Student: What is the target?

Tutor: ThiS from Filimonas, a small sulfur-carrier protein of thiamine biosynthesis.

Student: And the site?

Tutor: It spans strands near the N-terminus, the end of a helix with its following loop, and the C-terminal strand and tail.

Student: Here is the target sequence: MQVQINHQSFSLPEGQPASVTQLLQQAGFTGQTGIALAVNNKVVPRHLWPFHLLQQGDSITLISATQGG

The starting binder is a nanobody, numbered sequentially along its chain: QVQLVESGGGLVQAGGSLRLSCAASGRTISDYTMGWFRQAPGKEREIVGAIFGESGITYYADSVRGRVTISRDYAQNTVYLQMNSLKPEDTAVYYCAAGKRVNLLGVGQTGEYDYWGQGTQVTVSS

Predicted complex (target, then binder):
Amino acid sequence: MQVQINHQSFSLPEGQPASVTQLLQQAGFTGQTGIALAVNNKVVPRHLWPFHLLQQGDSITLISATQGG
Amino acid sequence: QVQLVESGGGLVQAGGSLRLSCAASGRTISDYTMGWFRQAPGKEREIVGAIFGESGITYYADSVRGRVTISRDYAQNTVYLQMNSLKPEDTAVYYCAAGKRVNLLGVGQTGEYDYWGQGTQVTVSS
């Protein structure tokens, strides 16, 4: 399965990852805060990340803020 | 501590194929993000592609997308870079790199990688 993240293409192994939460964990974002994320230009709230399933060709925008207000 | 040794470089005709190998020792490659970088004369070292440790997520730079594939052999603790449809602009020294804390935002940043091989020369003739 291929997805784009910040206009860069990434190939995900068959069967993984299934959700936004799993993508972030498998791509090295362990324990991080201040991350905002949109899929196909629609913001996905953090509480929905475990339930948002990724699909072939999804375009993900990831914004990392090191400091939350 | 991990040691990385690249091999498989050489002279190849444009349109040809080449497989580079990166043999790792000391630690298993599944513990690291493994990256392939290249440096052409007079240019900065640039990302070619990477494979993330346990997940197996892969990234490829736009300049090589569709022409390269990264794979791993855990039994030999080796990472491969299969390059097809080679062009003269692919001429460079190719480096294998390993980083334990590389995330997808830093995948192309050389400073995120802790261990580097000595490099292998790839020359593509027209």

How are swaps judged?

Tutor: Structures and outcomes alike are in silico predictions, reflecting a model's view of the interface rather than measurements. Each step is compared with the working design, the best so far. The starting nanobody has no reliable docked position.

Student: What does N103Y in CDR3 do?

Tutor: Computed binding stays level, so the swap is dropped. With either asparagine or the larger tyrosine, the model cannot place the binder confidently.

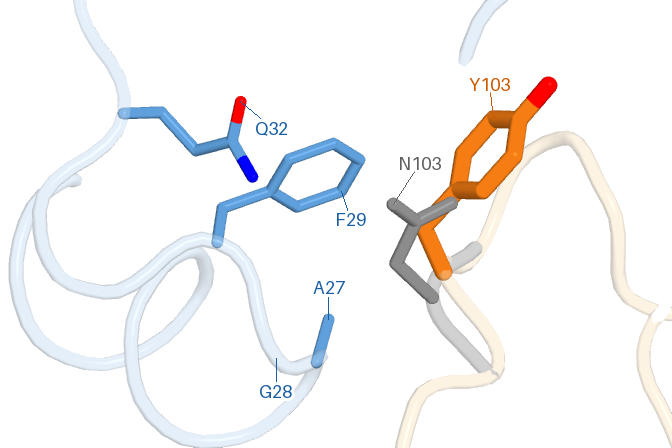
N103Y near target A27, G28, F29 and Q32, with the old side chain gray, the new one orange and target residues blue. These views use one predicted model apiece and draw its polar contacts as dashes; the text follows the consensus of the predictions, so the two can differ.

Student: And E112G, also in CDR3?

Tutor: The prediction hardly moves, and we keep the starting sequence. Removing the acidic side chain leaves a glycine with no consistent hold on the target.

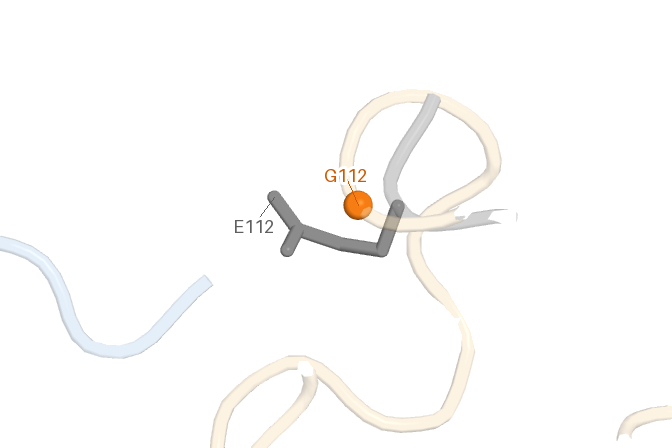
E112G, with no target residue close enough to draw.

Student: What about T28S in CDR1, G53V in CDR2 and L104V in CDR3?

Tutor: The trio is predicted to strengthen binding and becomes the working design. A defined pose appears, with binder V104 nestled among target I5, F10, A27 and F29 and sharing a backbone hydrogen bond with A27. Binder S28 and V53 make no lasting contact. A compact hydrophobic residue plausibly suits this greasy pocket, though the valine's contribution is not isolated.

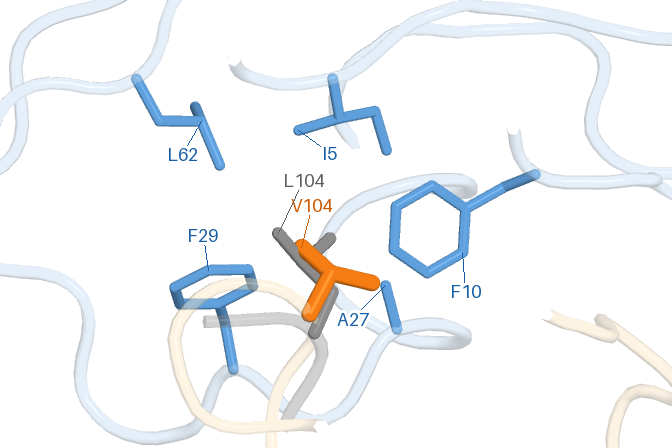
L104V among target I5, F10, A27, F29 and L62.

Student: How does Y59P in CDR2 fare?

Tutor: It comes out far behind in the prediction and is discarded. The tyrosine hydrogen-bonds to target Q8 and lies against Q8 and F10; with proline, the pose becomes uncertain. Proline offers neither an aromatic face nor a hydroxyl, and may also distort the binder's strand.

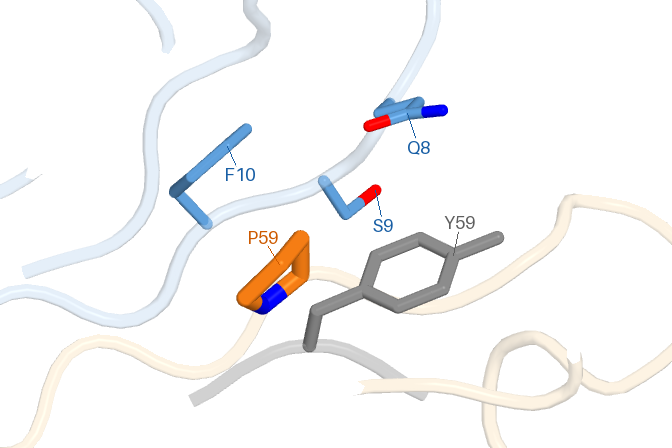
Y59P beside target Q8, S9 and F10.

Student: What happens with E112K in CDR3?

Tutor: Computed binding goes up, and the lysine joins the working design. The glutamate has no regular partner, while the lysine just grazes target Q67. Positive charge might suit the nearby C-terminus, but so faint a contact explains little.

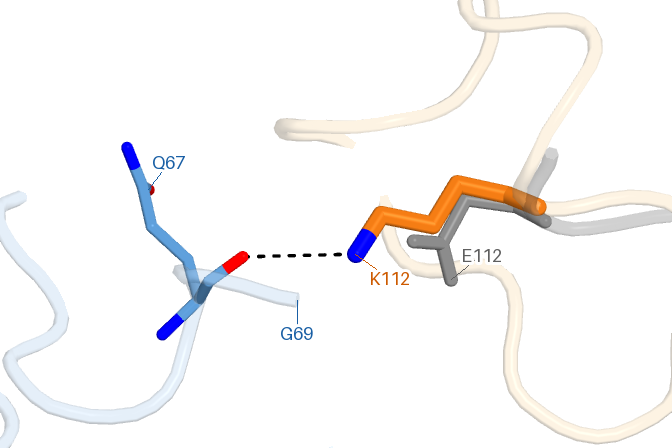
E112K near target Q67 and G69.

Student: Take K100E, R101N, Q109E and G111S, all in CDR3.

Tutor: Together they leave predicted binding about unchanged and are not kept. None of these positions engages the target steadily before or after, which may be why a sizeable shift toward negative charge is tolerated.

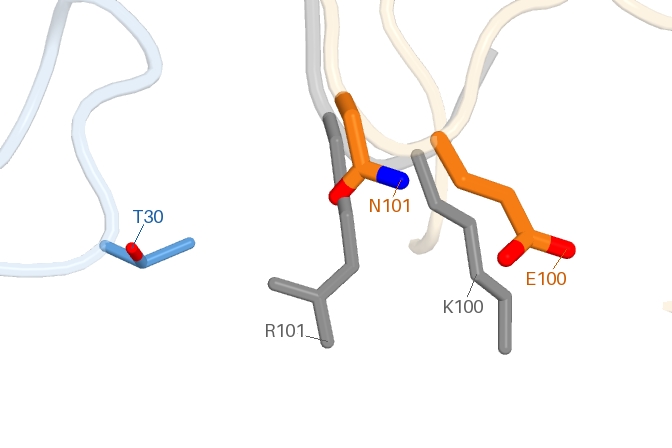
R101N and K100E, with target T30.

Student: What of V102T, N103W and K112Q in CDR3?

Tutor: Computed binding drops sharply, so the working design stands. Binder N103 rests against target G28 and F29, and tryptophan extends that to L24, A27 and L62. Yet binder V104 and L105 both lose target F29, and binder I57 loses A27. Position 102 still skims target A27 and G28, while 112 no longer brushes Q67. The bulky ring may crowd out its neighbors, although the three swaps cannot be separated.

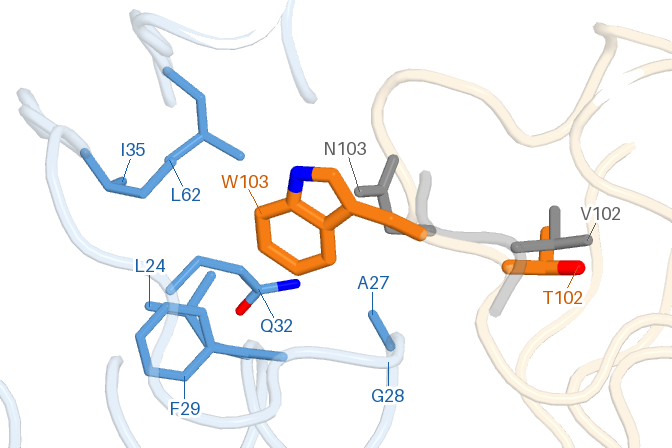
N103W and V102T near target L24, A27, G28, F29 and L62.

Student: And I57V in CDR2?

Tutor: This is predicted to weaken binding, so isoleucine stays. It touches target F10, L12, Q26 and A27, whereas valine, one carbon shorter, misses A27. That suggests the extra reach helps fill the space between the target's strand and helix.

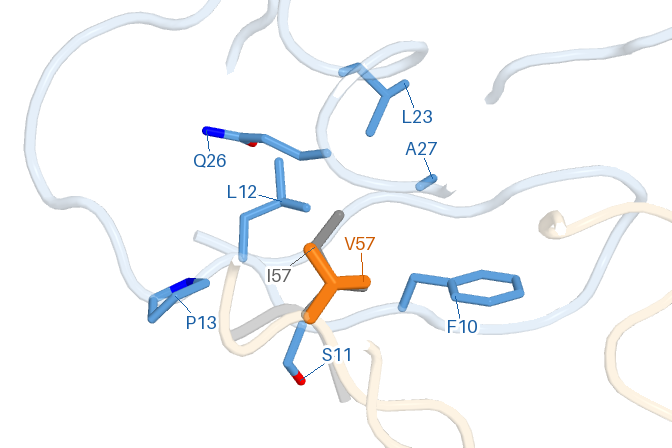
I57V beside target F10, L12, Q26 and A27.

Student: What does L105F in CDR3 give?

Tutor: A large fall in computed binding, and it is set aside. Leucine meets target F29, L62 and Q67. Phenylalanine keeps the first two and trades Q67 for S64, while binder V104 loses its packing against target A27. The rigid ring probably nudges the loop out of its seat.

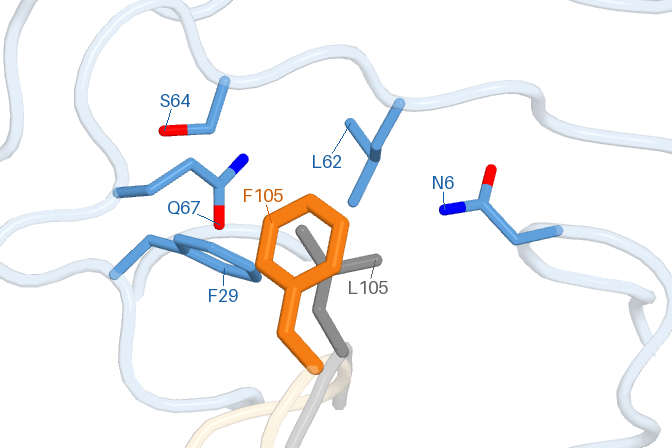
L105F near target F29, L62, S64 and Q67.

Student: How about S55R, G56S and Y59L in CDR2, with V107I in CDR3?

Tutor: The set lands far behind in the prediction and is dropped. Beforehand, binder S55 hydrogen-bonds to the backbone of target Q26, G56 grazes S11 and P13, Y59 holds Q8 and F10, and V107 leans on F10. Afterward there is no dependable pose. Losing both hydroxyl groups is a plausible cause, but no single swap can be blamed.

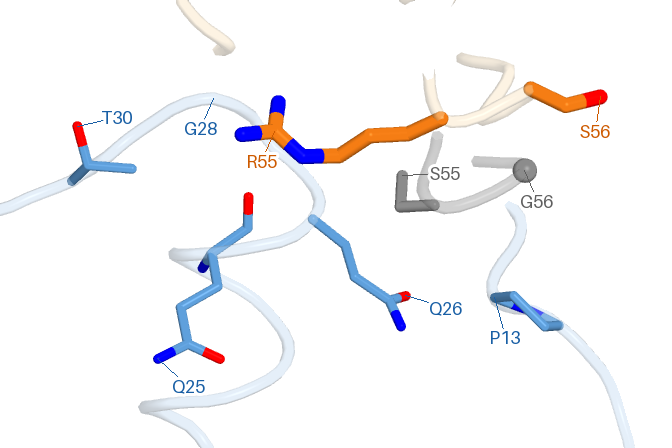
S55R and G56S near target P13, Q25, Q26 and G28.

Student: And G108R in CDR3?

Tutor: It comes out ahead in the prediction and enters the working design. Glycine makes no stable contact, whereas arginine settles against target Q8. Its long side chain seems to extend the interface at a polar edge, though no hydrogen bond is evident.

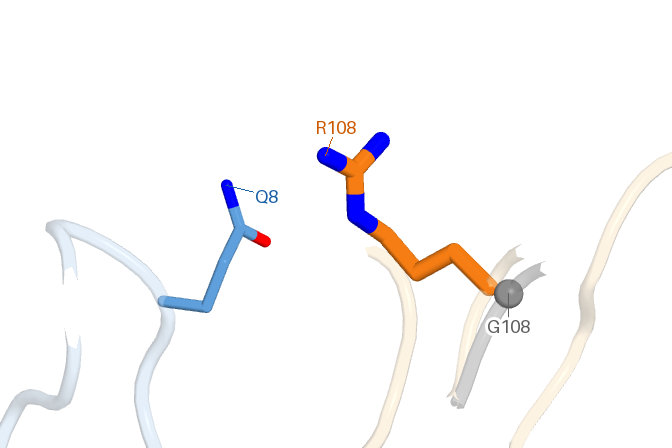
G108R beside target Q8.

Student: What about T110E in the same loop?

Tutor: Computed binding holds steady, and threonine remains. Neither side chain reliably meets the target, so the added charge apparently has nothing there to act on.

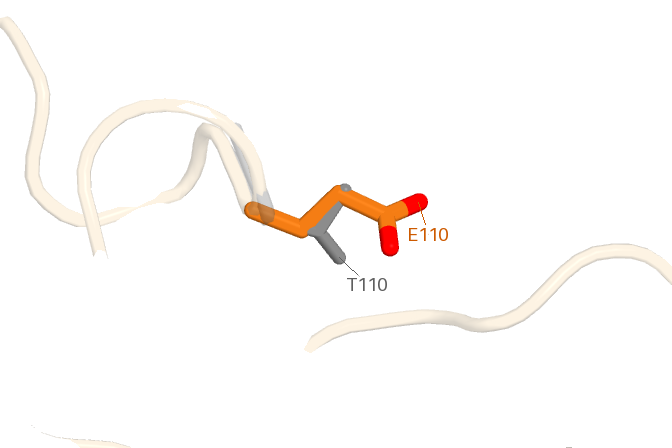
T110E, with no target residue near enough to show.

Student: How does V104I in CDR3 do?

Tutor: Predicted binding weakens, and we keep valine. Isoleucine has the same partners, target I5, F10, A27 and F29, and the same backbone bond. However, binder F52 loses target G28 and binder I57 loses A27. The pocket looks snug enough that an extra carbon shifts CDR2's fit.

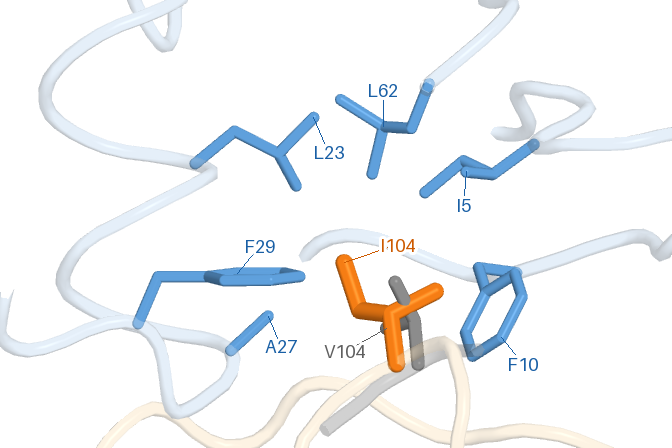
V104I among target I5, F10, A27 and F29.

Student: And G111S by itself, in CDR3?

Tutor: It makes no real difference to the prediction and is left out. Glycine and serine alike form no persistent contact with the target.

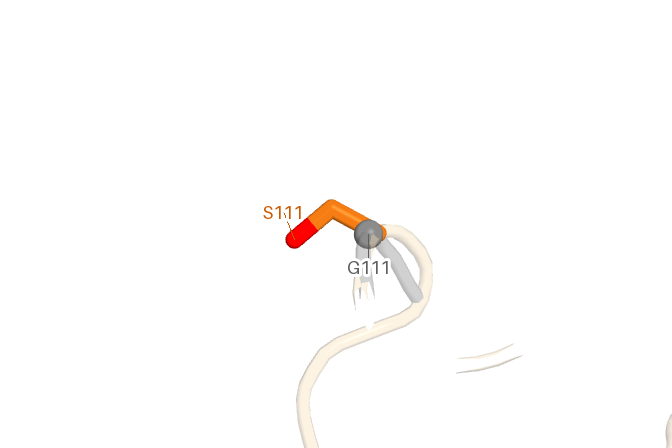
G111S, with no target residue within drawing range.

Student: What follows from E54F in CDR2, with V102I and V104P in CDR3?

Tutor: Computed binding goes down, so none is adopted. Proline fills the same pocket as valine but loses the backbone bond to target A27, consistent with its lack of an amide hydrogen. Binder F52 moves from target G28 to F10, I57 loses A27, and L105 loses L62. Position 54 stays unengaged and 102 stays marginal, making proline the likeliest, though unproven, cause.

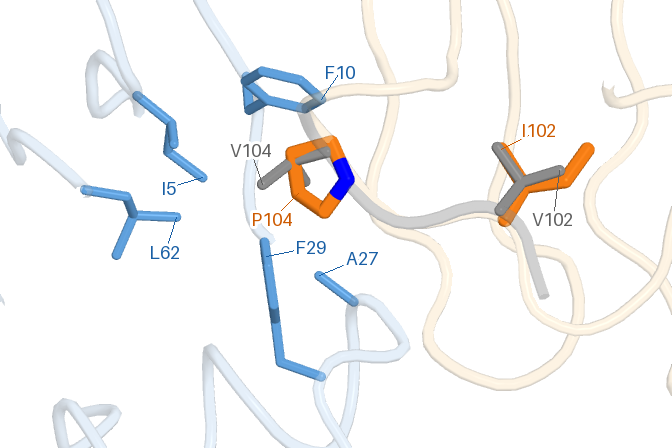
V104P and V102I near target I5, F10, A27 and F29.

Student: Consider T33V in CDR1, with R101D, V102I and Q109E in CDR3.

Tutor: The prediction is roughly even, and the working design is unchanged. Binder position 101 gives up a faint touch on target T30, 102 still skims A27 and G28, and 33 and 109 remain without partners. Binder F52 also loses target G28, so that contact alone seems dispensable.

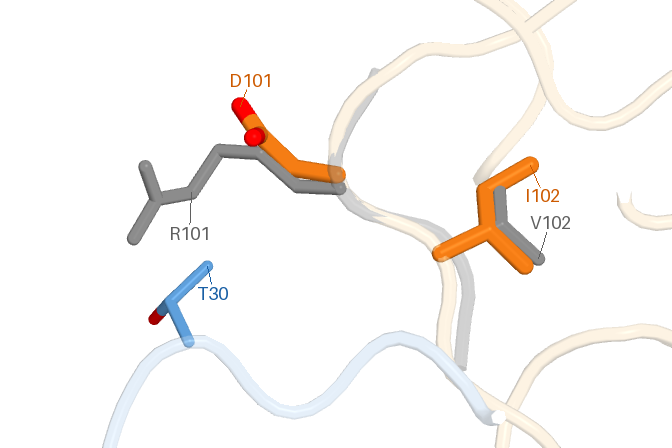
V102I and R101D, with target T30.

Student: What about F52N in CDR2, plus N103S, L105V and R108Y in CDR3?

Tutor: They are predicted to weaken binding greatly and are discarded. All four replace contacting residues: binder F52 on target A27 and G28, N103 on G28 and F29, L105 on F29 and L62, and R108 on Q8. The model can no longer settle on a pose. Shrinking three side chains may strip away too much packing, but their shares are unknown.

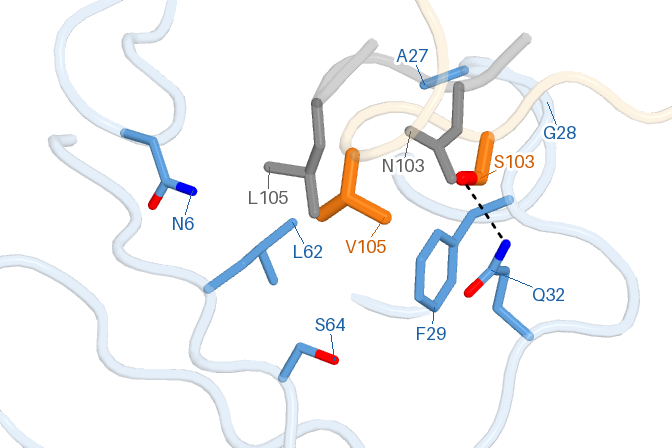
N103S and L105V near target G28, F29, L62 and S64.

Student: And T33V in CDR1, with E54R, I57V and T58F in CDR2?

Tutor: Computed binding rises, and all four enter the working design. Binder V33 and R54 make no steady contact, like their predecessors. Position 58 keeps its backbone hydrogen bond with target S11, which either side chain allows. Binder V57 again keeps target F10, L12 and Q26 but misses A27. Since that swap alone comes out behind, the others apparently compensate, though the contacts do not show how.

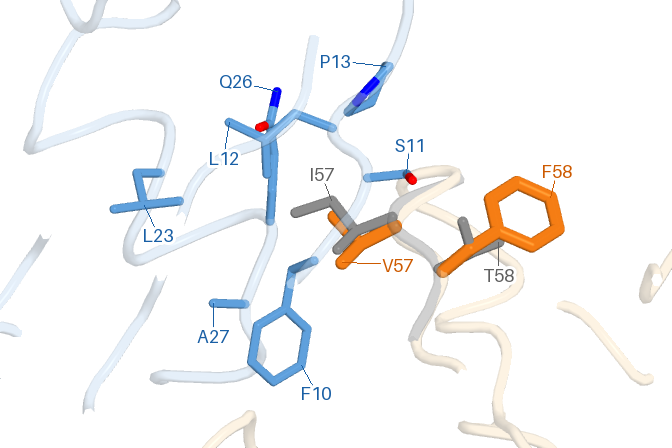
I57V and T58F near target F10, S11, L12 and Q26.

Student: What happens with Y59Q in CDR2 and R101N, N103F and V104T in CDR3?

Tutor: Computed binding falls steeply, and the set is dropped. Binder Y59's hold on target Q8 and F10, N103's on G28, F29 and G68, R101's brush with G68, and V104's pocket all give way to an uncertain pose. Threonine has valine's shape but would bring a hydroxyl into hydrophobic surroundings. That may contribute, as may losing the tyrosine or enlarging position 103.

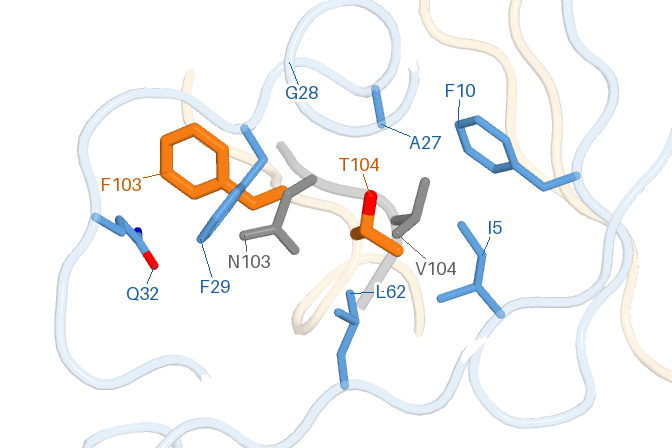
N103F and V104T near target I5, F10, A27, G28 and F29.

Student: Which design is best overall?

Tutor: The one carrying T28S, T33V, G53V, E54R, I57V, T58F, L104V, G108R and E112K. It comes out far ahead of the start in the prediction, with a confidently modelled interface.

Its sequence is: QVQLVESGGGLVQAGGSLRLSCAASGRSISDYVMGWFRQAPGKEREIVGAIFVRSGVFYYADSVRGRVTISRDYAQNTVYLQMNSLKPEDTAVYYCAAGKRVNVLGVRQTGKYDYWGQGTQVTVSS

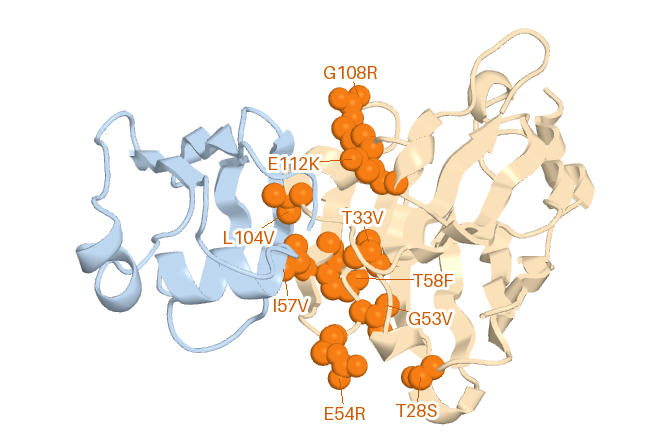
The final complex, with the target pale blue, the binder pale orange and side chains that differ from the start as orange spheres.

Student: So what does this target want from a binder?

Tutor: The predictions favor a closely fitted hydrophobic core. In CDR3, that means valine at 104, sitting among target I5, F10, A27 and F29 with its backbone bonded to A27. Around it go leucine at 105 against target F29 and L62, a modest asparagine at 103 by G28 and F29, and valine at 107 on F10.

In CDR2, they favor tyrosine at 59 for target Q8 and F10, serine at 55 for the Q26 backbone, phenylalanine at 52 over A27 and G28, and a backbone at 58 that can pair with S11. Position 57 suits a branched hydrophobic residue, with isoleucine ahead in the direct comparison. The evidence for 52, 55, 58 and 107 rests on contacts and grouped swaps.

Positive side chains at binder 108 and 112 each improve computed binding, though neither keeps a firm contact in the final model. Positions 100, 101 and 109 to 111 look tolerant. The predictions argue against extra bulk at 104 or 105 and, less directly, against large aromatics at 103 or proline at 104. They also disfavor replacing Y59, since every variant without it loses its reliable pose.